User: The target is aspartate-semialdehyde dehydrogenase (Asd) from Nitrososphaerota.

Target sequence: MKKKVAIIGVTGAVGQEFVLSLKDHPWFEVTQIAASERSAGKNYVDAIRDPDSGIIKWEVGGEIPEYIKTITVKNW

Starting nanobody: DVQLVESGGGSVQAGGSLRLSCAASGRISSFAAVAWFRQAPGKEREFVVAIFLSFGVKSYADSVKGRFTISVDNAKDTVYLQMNSLKPEDTAVYYCAALYRDPRTGKYKEYWGLGTQVTVSS

Here is the predicted structure of the unmutated complex.
Amino acid sequence: MKKKVAIIGVTGAVGQEFVLSLKDHPWFEVTQIAASERSAGKNYVDAIRDPDSGIIKWEVGGEIPEYIKTITVKNW
Amino acid sequence: DVQLVESGGGSVQAGGSLRLSCAASGRISSFAAVAWFRQAPGKEREFVVAIFLSFGVKSYADSVKGRFTISVDNAKDTVYLQMNSLKPEDTAVYYCAALYRDPRTGKYKEYWGLGTQVTVSS
Repeated sequence: MKKKVAIIGVTGAVGQEFVLSLKDHPWFEVTQIAASERSAGKNYVDAIRDPDSGIIKWEVGGEIPEYIKTITVKNW
Repeated sequence: DVQLVESGGGSVQAGGSLRLSCAASGRISSFAAVAWFRQAPGKEREFVVAIFLSFGVKSYADSVKGRFTISVDNAKDTVYLQMNSLKPEDTAVYYCAALYRDPRTGKYKEYWGLGTQVTVSS
């Protein structure tokens, strides 16, 4: 049975590294993600989108994992 | 193949301390994560603590926060679990685990020790 975990600071570079490394992880299941008040209430993709340019600021390699896209960012 | 060997288990009275060791036959630094799990009689194996080796980030089960500390000695390829303020409910077989992530496929391989008994009497 996997331990449910939360990623705090999920929109920053370290947070994005955790999003990648926790994809299909055998010990952990990401069930909550949190960031600043400005990101809260948005789905993950919208939380990392620049509102002016529309650019998605996914700054680590590869694609954004599908599992994270359906999770709403909470205020931390 | 990597082998993990736990040691340091034993019997102690409540309030006491024990330090568990897990010696790896391979390089600890090559793993994505290392962890301790435990299993009490008649219960499922439960997570105790892990360390993600890229950033040294630690995650503790709520029941052990503030009492247990994981550490890694890369030079000795050994993982430690310092257990303080032990309670009878900490009685279990403790297992060391390591997680390798194949960088080519992203698939994980788990390595498990055979466990070491910890018994805490009231």

Every structure and binding outcome here comes from computation rather than experiment.

Does the A50G+S59A+R101Q+Y108V variant retain less affinity than the starting nanobody, our baseline?

Model: Yes, it is predicted to retain less. In the baseline, binder A50 rests against target F28, while binder Y108 lies against target H25 and P26 and hydrogen-bonds to the target's S21 backbone. Smaller side chains may weaken that packing, but the variant cannot be placed reliably, so the cause is uncertain.

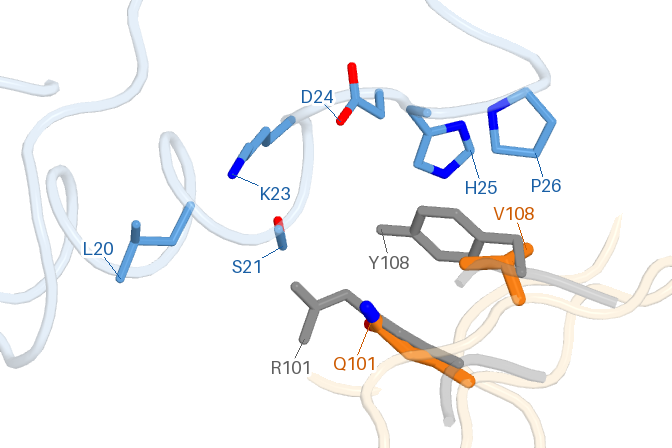
Y108V and R101Q near target L20, S21, H25 and P26, with old side chains gray, new ones orange and target residues blue. In every panel, a dashed line is a polar contact in that particular model; the text follows the consensus of the predictions, so the two can differ.

User: Does R101Q+Y108F sacrifice binding strength?

Model: No, predicted strength is preserved, and the baseline stays. Without its hydroxyl, binder F108 loses the hydrogen bond but packs against target D24, H25 and P26. Binder R101 only grazes target L20, so Q101 has little to lose.

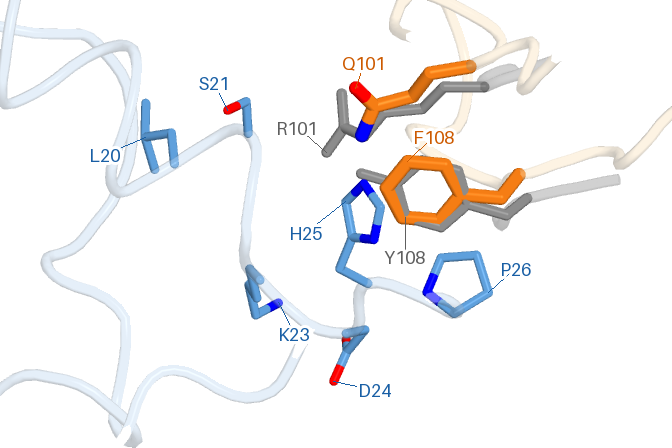
Y108F and R101Q beside target L20, S21, D24, H25 and P26.

User: Would V57M+E110L be preferred over the baseline for engaging the target?

Model: No, the baseline is predicted to bind far better. Binder E110 packs against target P26 and hydrogen-bonds to target W27, a bond leucine's side chain cannot make. Methionine might also crowd target F18, but there is no dependable model of this complex to distinguish the explanations.

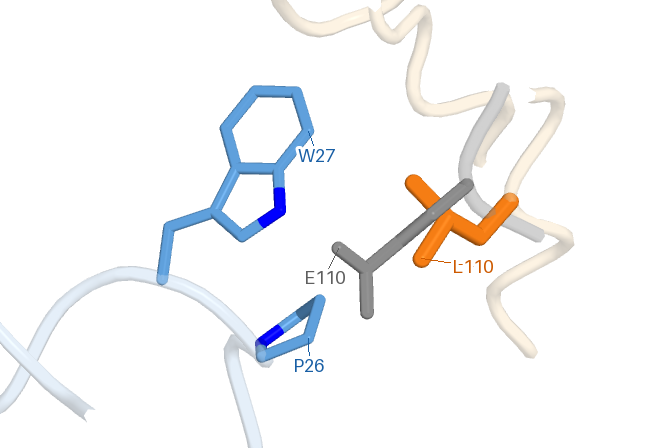
E110L with target P26 and W27.

User: Classify V57T+R101S as affinity-enhancing, affinity-reducing or neutral.

Model: Neutral in the predictions, so it is not kept. Threonine is shaped much like valine and still meets target F18. Serine gives up only the binder's faint touch on target L20.

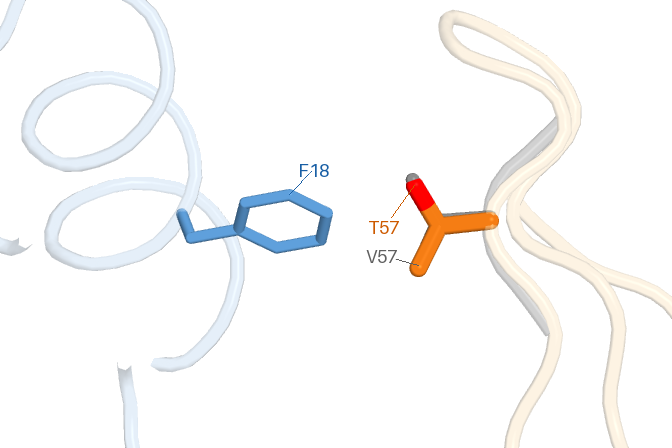
V57T beside target F18.

User: What happens to binding when the nanobody carries V34A+K58I?

Model: Binding is expected to stay level, leaving the baseline unchanged. Binder position 34 merely brushes target W27 as either valine or alanine, and position 58 has no lasting contact before or after.

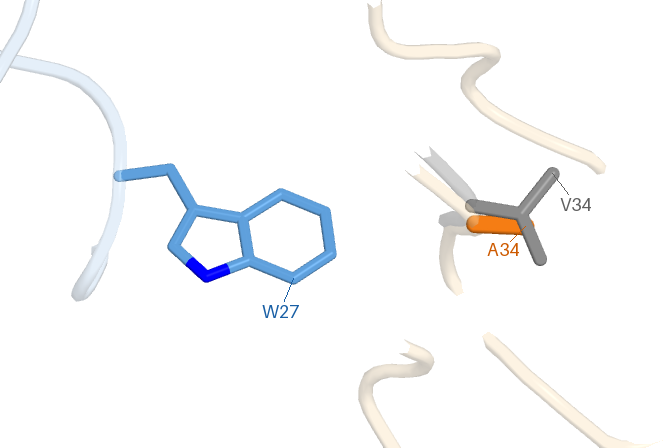
V34A near target W27.

User: Identify the impact of S54K+Y108F on binding strength.

Model: Predicted strength increases, and this becomes the baseline. Binder S54 has no stable partner, whereas the longer, positively charged K54 forms a salt bridge with target E17. Binder F108 again trades the bond to target S21 for packing against D24. Since Y108F appears in an earlier neutral variant, the salt bridge is the likelier contributor.

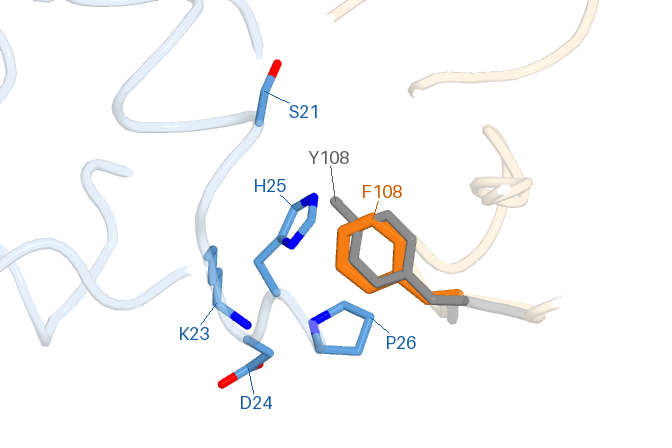
Y108F with target S21, D24, H25 and P26.

User: Does F52L+F108G retain less affinity than this baseline?

Model: No, computed affinity is about the same, and neither mutation is kept. Binder L52 holds on to target F18 and F28 but loses L22, while G108 gives up the ring's packing altogether. Contacts shift elsewhere too, and a new hydrogen bond from binder R101 to the target's S21 backbone may help compensate.

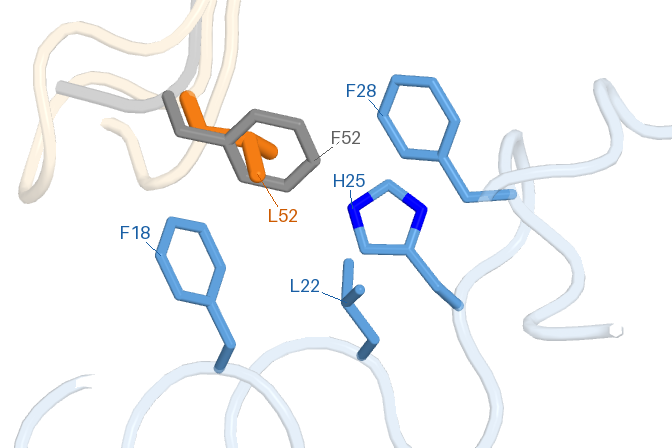
F52L among target F18, L22, H25 and F28.

User: Does K54R+E110V sacrifice binding strength?

Model: Yes, modelled strength falls. Arginine preserves the salt bridge with target E17, but binder V110 loses the hydrogen bond to target W27 and only skims that residue and P26. This points to the loss of binder E110 as the probable cause.

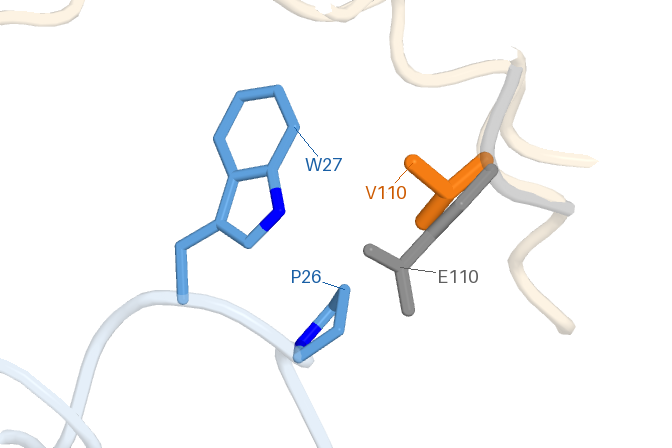
E110V beside target P26 and W27.

User: Would V34Y+A35G+L99R be preferred over the baseline?

Model: No, the predictions favor the baseline by a wide margin. Binder A35 and L99 both lie against target W27. Glycine removes a methyl group there, arginine brings charge to a largely nonpolar contact, and tyrosine adds bulk nearby. Any could hurt, and the variant has no reliable placement to show which.

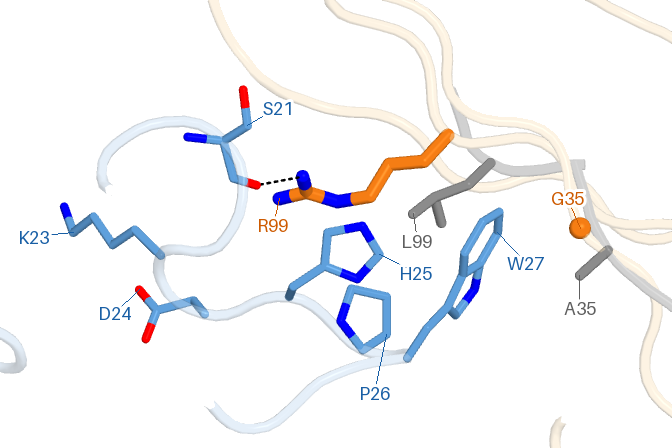
L99R and A35G near target H25, P26 and W27.

User: How would you classify the effect of S59W+L99Q+R101Q+F108Y on affinity?

Model: Strongly affinity-reducing, by prediction. Binder Q101 and Y108 are tolerated in earlier designs, so suspicion falls on bulky W59 near target K3 and F28, or on polar Q99 replacing leucine against target H25, P26 and W27. The modelled complex is too uncertain to confirm either.

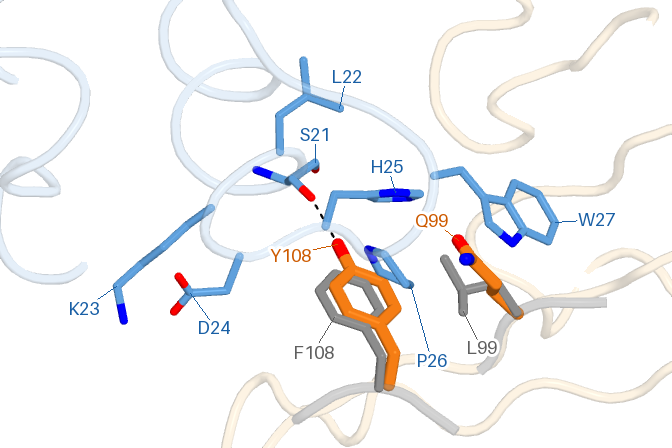
F108Y and L99Q with target S21, H25, P26 and W27.

User: What happens to binding with F55N+F108Y?

Model: Predicted binding stays about level, so the baseline stands. Binder F55 covers target V14, E17 and F18, while the smaller N55 reaches only F18. Binder Y108 regains its hydrogen bond to target S21, possibly offsetting the lost packing.

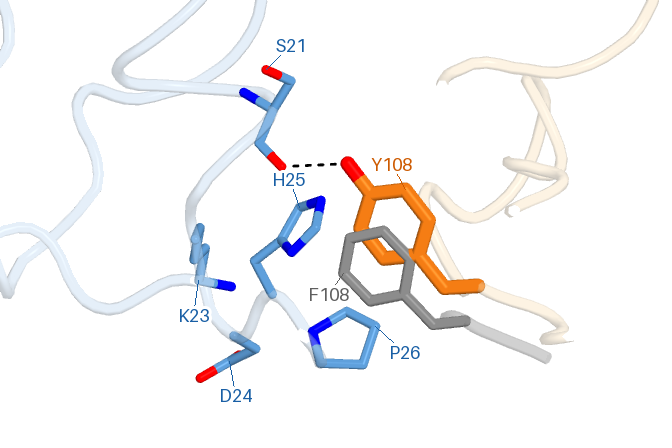
F108Y near target S21, D24, H25 and P26.

User: Identify the impact of L99A+R101Q on binding strength.

Model: Computed strength increases, and both mutations join the baseline. Binder A99 keeps target W27 but no longer packs against H25 or P26, while binder Q101 replaces arginine's glancing contacts with a hydrogen bond to the target's L20 backbone. The smaller alanine may let the loop settle more comfortably, though neither mutation is tested alone.

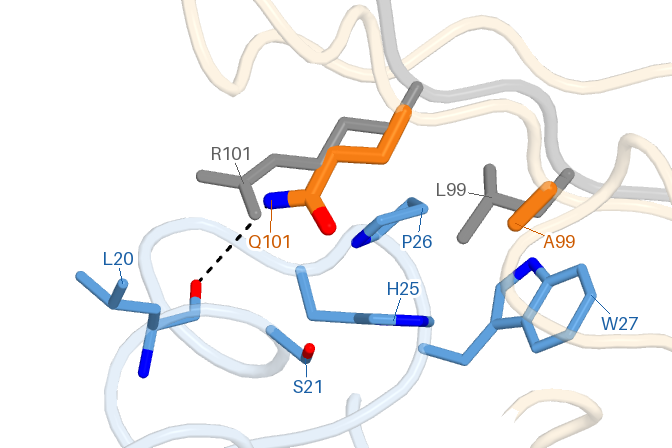
L99A and R101Q beside target L20, H25, P26 and W27.

User: Does F31L+A33T+F52L+V57A retain less affinity than the updated baseline?

Model: No, it is predicted to hold more, and all four mutations carry forward. Binder A33 hardly reaches target H25 and W27, whereas T33, offering both a methyl and a hydroxyl, packs against both and hydrogen-bonds to H25. That is the most plausible gain, since binder L52 and A57 keep their predecessors' partners and L31 makes no steady contact.

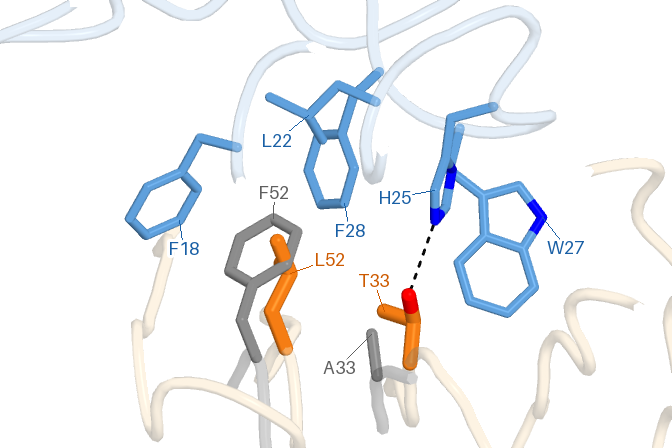
F52L and A33T among target F18, L22, H25, W27 and F28.

User: Does T33A+L52F+A99L+Q101R sacrifice binding strength?

Model: Yes, these reversions cost a great deal of predicted strength. Binder A33 loses the bond and packing with target H25, and binder F52 misses target F18. Binder L99 regains target H25 and P26, and R101 bonds to the target backbone at L20 and S21, so added contacts do not guarantee a better fit.

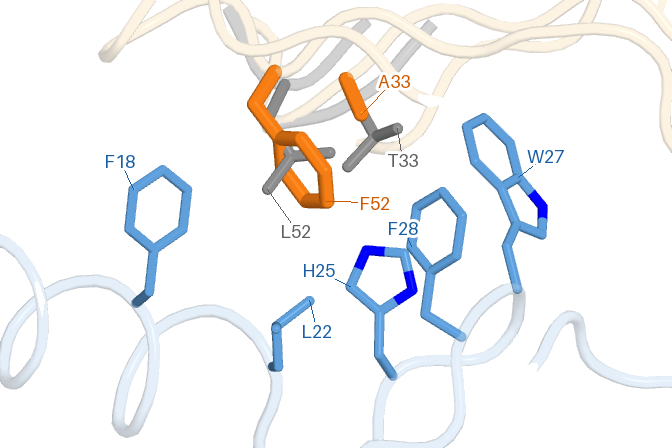
L52F and T33A with target F18, L22, H25, W27 and F28.

User: Would A57I+S59E+A99F+Q101S be preferred for engaging the target?

Model: No, the baseline is expected to bind much better. Its small A57 and A99 sit against target F18 and W27 respectively, where larger side chains may clash, especially phenylalanine. With four mutations and no trustworthy bound structure, that remains an inference.

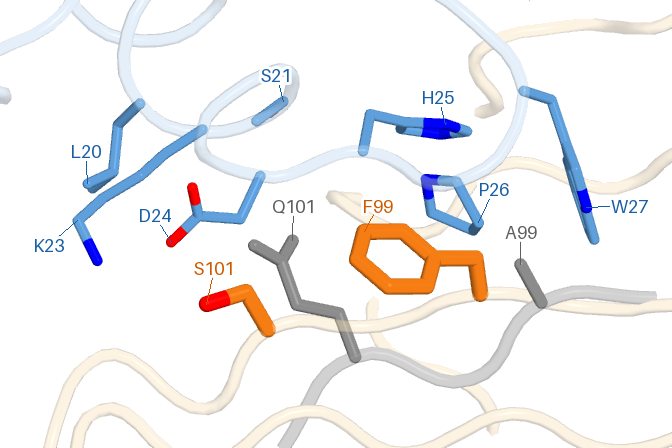
A99F and Q101S near target L20, S21, H25 and W27.

User: Is A32S+R104T+G106L affinity-enhancing, affinity-reducing or neutral?

Model: Affinity-enhancing in the predictions, making it the baseline. Binder S32 gains a light touch on target H25, binder L106 grazes target L20 as well as K23, and position 104 still has no stable partner. These marginal contacts do not explain the gain.

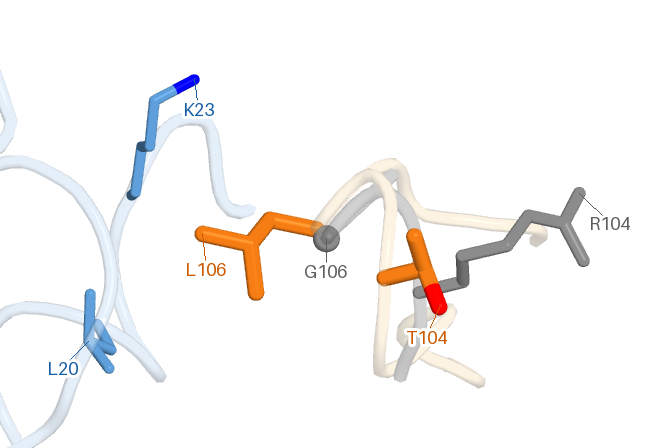
G106L and R104T with target L20 and K23.

User: Which design is best overall?

Model: That last variant, which is predicted to bind far better than the start. It carries F31L+A32S+A33T+F52L+S54K+V57A+L99A+R101Q+R104T+G106L+Y108F, and its interface is modelled with confidence.

Final sequence: DVQLVESGGGSVQAGGSLRLSCAASGRISSLSTVAWFRQAPGKEREFVVAILLKFGAKSYADSVKGRFTISVDNAKDTVYLQMNSLKPEDTAVYYCAAAYQDPTTLKFKEYWGLGTQVTVSS

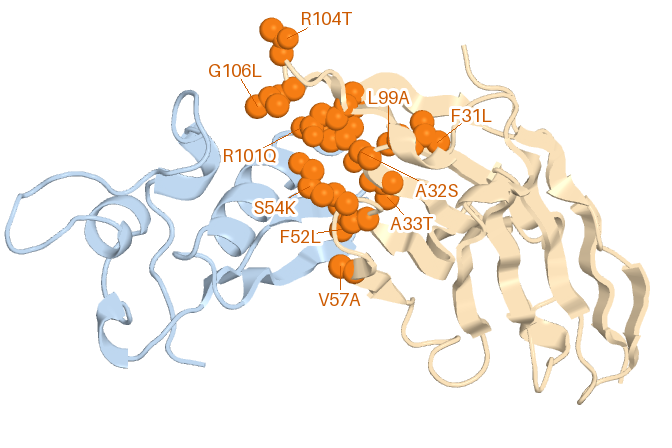
The whole final complex, with the target pale blue, the binder pale orange and side chains that differ from the start as orange spheres.

User: What does this target want from a binder?

Model: The predictions favor a mostly nonpolar pocket around target W27, built from the binder's small A35, A97 and A99 and aromatic F37 and W112. Hydrogen bonds complete it, from binder E110 to target W27 and from binder T33 to target H25.

Nearby, nonpolar side chains suit the target's hydrophobic residues: binder F47 and A50 meet target F28, binder L52 meets target L22, and binder F55 and A57 meet target F18. The favored design also pairs a positive charge at binder position 54 with target E17, and bonds binder Q101 to the target's L20 backbone and the binder's Y60 backbone to target K3. The binder's rings at 55 and 108 add packing, though each is lost in a neutral variant.

The predictions argue against nonpolar replacements for binder E110, and against arginine, glutamine or phenylalanine at position 99. Every variant combines mutations, so these preferences for individual positions are inferred.